# A minibinder on the helix and strand of an ASCH domain

The surface covered by this 65-residue minibinder combined an exposed β-strand edge with a neighbouring helix, where acidic side chains bordered a patch of valines and a phenylalanine. It belonged to an ASCH domain-containing protein from Halobacteria.

Target sequence: MSDNEHREIKFADELVAPLLDGEKEATVRYDGFRGVGVGDTLLGTTTDGTPFAELEITRTATVLAVEAHDVIEVFGAKYSSTCPEDVIKSLNKHYDESIGPGTTVQVLVYEVQNRLDTNY

Starting binder: MVRPELNLTPREAREFLRRLRRRMGNLPEPIPLNVDGRPVVVRSADLRRFDPDDDDDVTIEDLPQ

Predicted starting complex, target first:
């Protein structure tokens, strides 16, 4: 183990409050989180890198983008999408790559383990 | 290339496939799942056995491994 820092995971500033309130319990990521496992702790940060919470991963799945909405629903996690197209649309807003229904994505379900003192 | 891993309980797998059946009747390709650690491959014919409208279920144990 050559690095003992928690891996960071960035959220749009407007998502911080619902995340801390327990109204957003999952995220879908295109890149960078394939090695994250259940029991890992990630450091949640704002867009400018300000830590706001330590998040314990409770479920993971690597799935196709078209599958992610239903997987999150089956896991019982609160998330903003109402259909698979919402997930794909959101991913295309946030990544420079063209994301289609067959693109592999990572679903992460988490709980707030520790809130950090932040001015967000 | 490793197919994405989806590890589910039997109840979760049934619900996932029911939801998927509601959205489509044919799969573009088979879906590999792990159900309580048992590998299962779901084909279109298997998916069509699920009732998209609810409670009547084909059991996951009937799916090929």
């Amino acid at each position: 183990m050559s690095d003992n820092e928690h891996r960071e995971i960035k959220f749009a500033d407007e998502l911080v409050a619902p995340l801390l309130d327990g109204e957003k319990e999952a995220t879908v990521r295109y890149d960078g989180f394939r090695g994250v496992g259940v029991g890992d702790t990630l450091l949640g940060t704002t867009t400018d890198g300000t830590p706001f919470a330590e998040l314990e991963i409770t479920r993971t799945a690597t799935v196709l983008a078209v599958e992610a909405h239903d997987v999150i629903e089956v896991f019982g996690a609160k998330y903003s999408s109402t259909c698979p197209e919402d997930v794909i649309k959101s991913l295309n807003k946030h990544y420079d790559e063209s994301i289609g229904p067959g693109t592999t994505v990572q679903v992460l379900v988490y709980e707030v383990q520790n809130r950090l003192d932040t001015n967000y | 290339m490793v197919r994405p891993e989806l590890n589910l309980t039997p109840r979760e797998a049934r619900e996932f496939l029911r939801r998927l059946r509601r959205r489509m009747g044919n799969l573009p390709e088979p879906i590999p799942l792990n159900v309580d650690g048992r590998p299962v491959v779901v084909r279109s014919a298997d998916l069509r056995r699920f009732d998209p409208d609810d409670d009547d279920d084909v059991t996951i144990e009937d799916l090929p491994q």

All structures and outcomes here were computed, so every statement about binding is a prediction, not a measurement.

Initially, the binder's first strand paired with the target's strand, while its first helix lay against the target's helix, with Phe16 resting on target Glu67, Asp70 and Val71. Each mutant was made from, and compared with, the best design so far, called the parent.

## R3P

In the computational screen, R3P was predicted to strengthen binding. Arg3, in the binder's N-terminal loop, had formed a salt bridge with target Glu67, whereas proline only grazed target Thr62. The binder shifted, and its Val2 came to rest against target Arg34. Proline restricts the backbone, and a better-placed loop may have outweighed the lost bridge. This mutant became the parent.

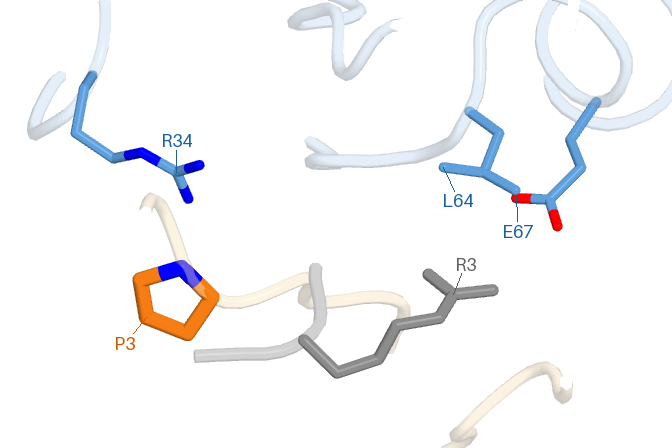
R3P near target Arg34, Leu64 and Glu67, with the old side chain gray, the new one orange and target residues blue. Only one of the repeated predictions is pictured each time, with dashes for its possible hydrogen bonds; the text counts only contacts that most of the models share.

## V2H

The predicted verdict on V2H was an equivalent binder. In the same loop, Val2 had lain against target Arg34 and Thr62; the more polar histidine found no lasting partner, and the pose moved. The valine's contacts apparently contributed little, or the movement compensated. The parent was retained.

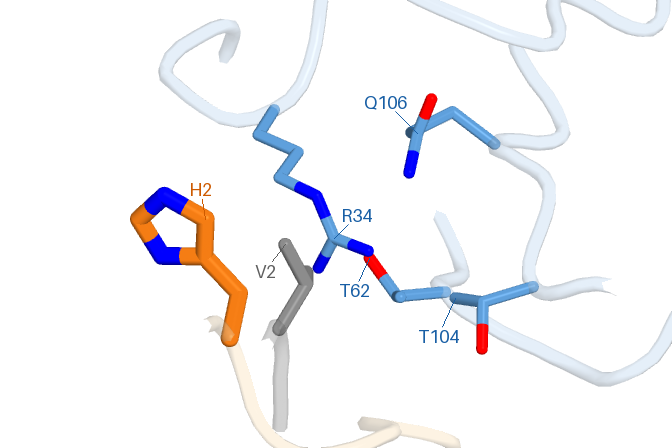
V2H with target Arg34, Thr62, Thr104 and Gln106.

## L8M

The L8M mutant was a keeper, modelled to bind better. Leu8, on the binder's first strand, had scarcely reached target Arg59 and Phe75. Methionine, longer and unbranched, settled against the Phe75 ring, a favourable partner for its polarizable sulfur. The pose also adjusted, bringing binder Pro28 onto target Leu64, so the gain may have come from both sites.

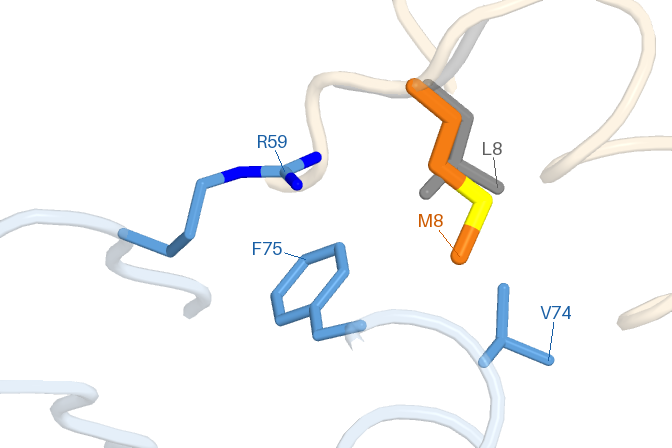
L8M with target Arg59, Val74 and Phe75.

## R23E

With R23E, predicted affinity fell sharply. Arg23, on the binder's first helix, had packed against target Asp70 and Pro84 and formed a salt bridge with the aspartate. The mutant could not be placed confidently on the target, plausibly because glutamate turned that attraction into repulsion. Arg23 stayed.

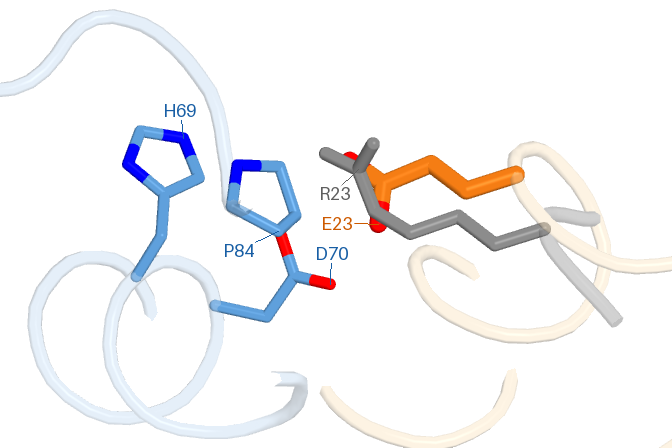
R23E with target His69, Asp70 and Pro84.

## P4R

In the model, P4R appeared to improve binding. Pro4, in the N-terminal loop, had no consistent target contact in this parent. Arginine laid its long side chain across target Val63 and Leu64 and paired with Glu67, the carboxylate once engaged by Arg3. Binder Val2 also gained contact with target Thr104. Combining packing with charge pairing probably explained the gain, and P4R joined R3P and L8M in the parent.

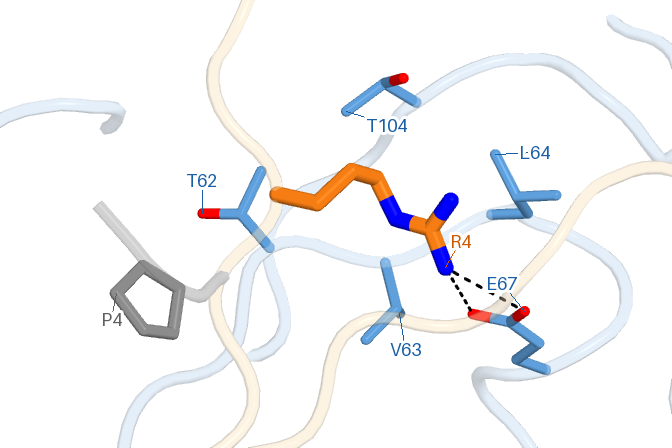
P4R with target Thr62, Val63, Leu64, Glu67 and Thr104, the old binder superimposed on the new pose.

## E5V

The screen predicted that E5V would leave binding essentially unchanged. Glu5, on the binder's first strand, was hydrogen-bonded to target Thr62, backbone to backbone. Valine preserved that pairing, which uses no side-chain atoms. The mutation was not adopted.

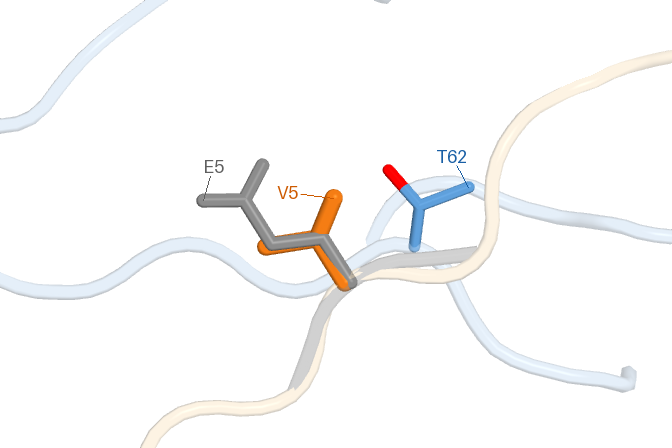
E5V beside target Thr62.

## L6F

For L6F, the computed verdict was an impaired binder. Leu6, next along the strand, sat on target Val63 and Val71. Phenylalanine touched the same valines, and binder Arg4 gained contact with target Thr62, so the contacts alone did not explain the decline. A rigid ring may have fitted this aliphatic patch less comfortably. Leucine was kept.

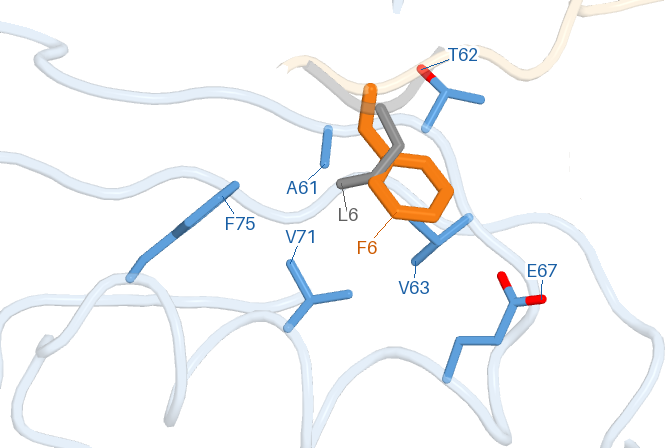
L6F with target Ala61, Thr62, Val63, Glu67, Val71 and Phe75.

## R19H

R19H was dropped, being predicted to bind worse. From the binder's first helix, Arg19 had formed salt bridges with target Asp70 and Glu73. Histidine, shorter and mostly neutral, still touched both but bridged neither. Binder Arg23 also lost its packing on Asp70 and hydrogen-bonded to the backbone of target Val66. Poorer charge complementarity was the likely cost.

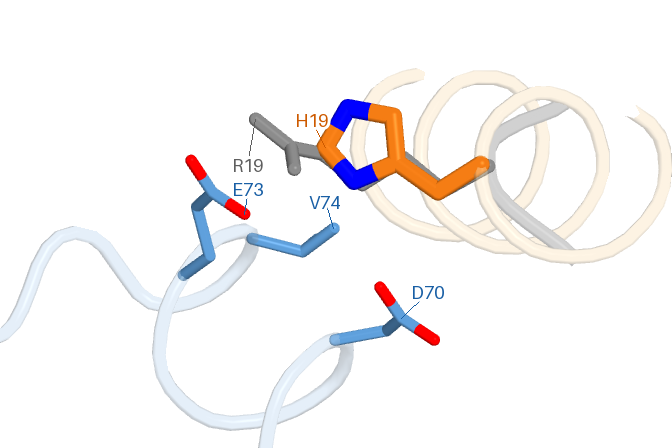
R19H with target Asp70, Glu73 and Val74.

## D55V

When D55V was made, modelled affinity was preserved. Position 55 lay in a binder loop away from the interface, where neither aspartate nor valine engaged the target. The parent stood.

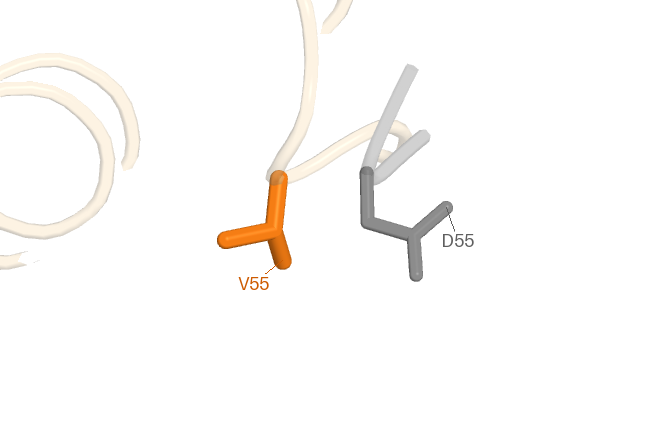
D55V, with no target residue close enough to be drawn.

## E12I

In the model, E12I left the binder far worse at binding. Glu12, early in the binder's first helix, had formed a salt bridge with target Arg59 and packed against Val74. Isoleucine retained only the Val74 contact. Binder Asn7 also lost its backbone hydrogen bond to Arg59, and Met8 came off target Phe75. The β-branched side chain may have disturbed the adjoining strand, and it was rejected.

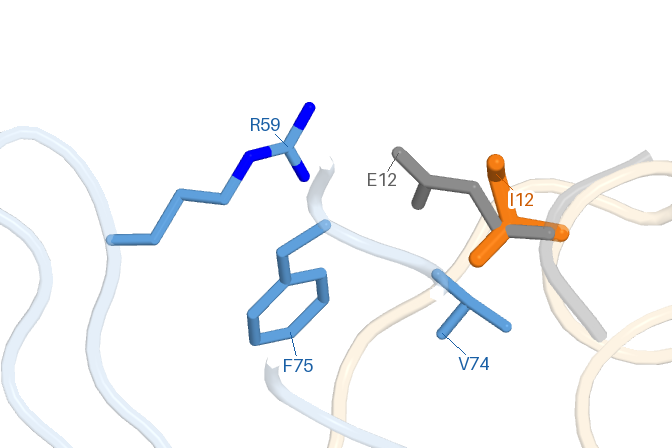
E12I with target Arg59, Val74 and Phe75.

## R48P

R48P was predicted to weaken binding greatly. Neither residue at this position, in the binder's second helix, had steady contact with the target. Yet binder Arg19 lost its bridge to target Asp70, while Arg23 traded packing on Asp70 for a hydrogen bond to the target's Val66 backbone. Proline lacks the amide hydrogen that a helix uses, so a distorted fold may have transmitted the damage. Arg48 remained.

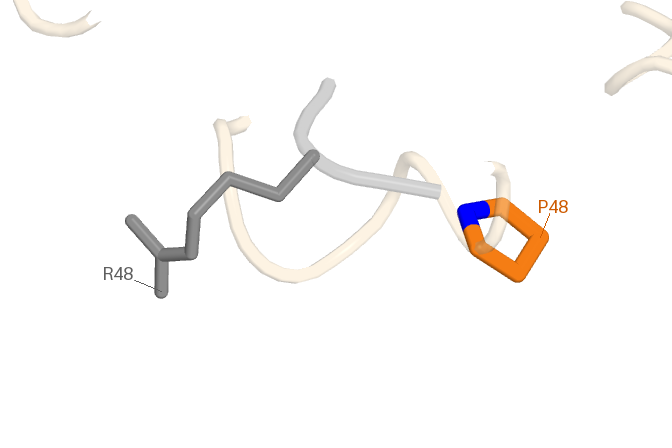
R48P, with the old binder superimposed on the new pose and no target residue near enough to show.

## L6K

The computed verdict on L6K was a severely impaired binder. Lysine kept the strand's contact with target Val63 but gave up Val71, forming a salt bridge with Glu67 instead. Binder Arg23 lost its packing on target Asp70, and binder Glu29 its contact with target Leu64. The new bridge apparently could not repay the cost of placing a charge at a hydrophobic site, and the mutant was discarded.

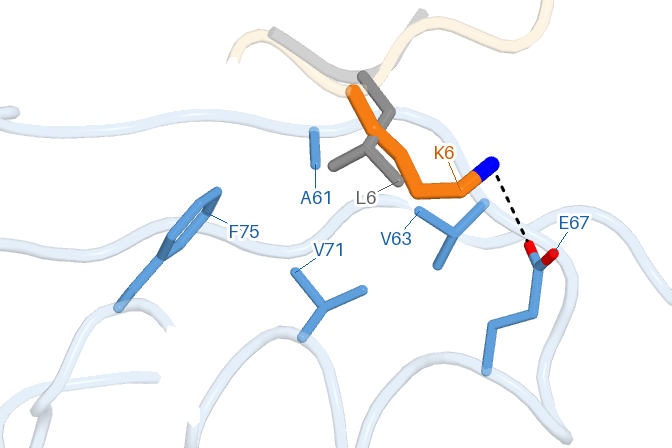
L6K with target Ala61, Val63, Glu67, Val71 and Phe75.

## N34D

N34D brought neither gain nor loss in predicted binding. On the binder's second strand, both asparagine and the similarly shaped aspartate stayed clear of the target, so the added charge presumably mattered little. The parent was unchanged.

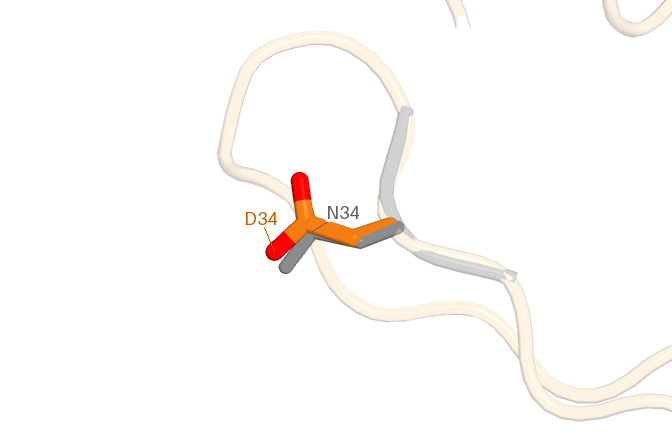
N34D, with no target residue within drawing range.

## E5A

With E5A, computed affinity held steady. Alanine, like glutamate and valine, maintained the backbone hydrogen bond to target Thr62, reinforcing the view that this strand position contributed through its main chain. Glu5 was left in place.

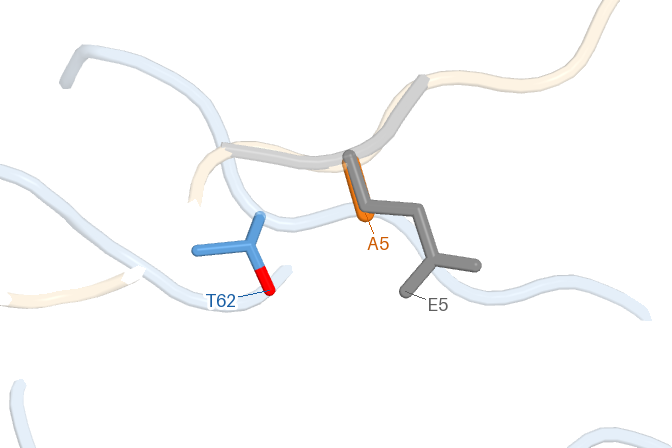
E5A beside target Thr62.

## E12M

In the model, E12M appeared to bind no better or worse. The salt bridge to target Arg59 disappeared, as did binder Asn7's hydrogen bond to it. However, methionine packed against target Phe75 as well as Val74, and binder Pro28 gained contact with target Val66. The bridge was thus replaceable, perhaps because flexible methionine supplied packing that isoleucine could not. The parent kept Glu12.

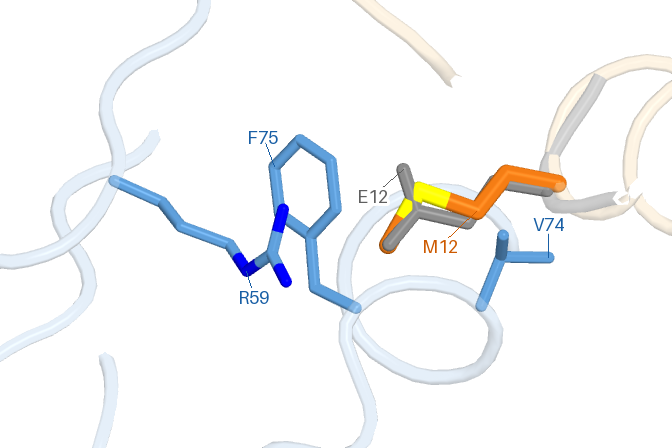
E12M with target Arg59, Val74 and Phe75.

## E12K

E12K was set aside, with a large predicted loss of binding. Lysine replaced the glutamate that had paired with target Arg59 and touched Val74, and no reliable binding arrangement emerged. Since neutral methionine was tolerated, repulsion from Arg59 was a likelier cause than the missing bridge alone.

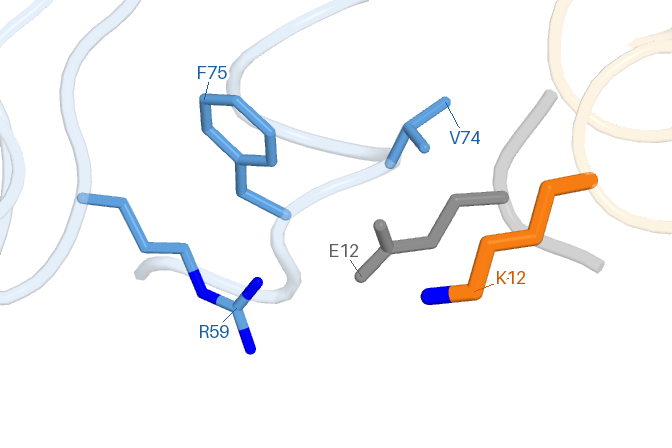
E12K with target Arg59, Val74 and Phe75.

## What the target wants from a binder

The best design carried R3P, L8M and P4R. Its interface was modelled with confidence, and it was predicted to bind far better than the starting design.

Final binder: MVPRELNMTPREAREFLRRLRRRMGNLPEPIPLNVDGRPVVVRSADLRRFDPDDDDDVTIEDLPQ

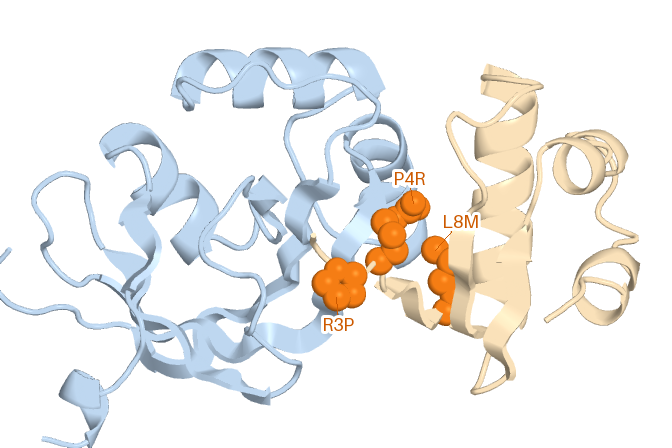
The final complex, with the target pale blue, the binder pale orange and side chains that differ from the start as orange spheres.

The predictions favoured positive side chains along the target's acidic helix: binder Arg4 at Glu67, Arg19 at Asp70 and Glu73, and Arg23 at Asp70. On the hydrophobic patch, they favoured aliphatic residues of suitable reach, with Leu6 on target Val63 and Val71, and Met8 on Val74 and Phe75. Binder Phe16 also covered this region, but was never varied. Beside target Arg59, position 12 accepted glutamate or methionine. Proline suited position 3, while position 5 paired with target Thr62 through its backbone and tolerated each side chain tried.

The models argued against like charges facing each other (Glu23, Lys12), histidine at 19, isoleucine at 12, an aromatic ring or a charge at 6, and proline at helical position 48, even though it lay away from the target.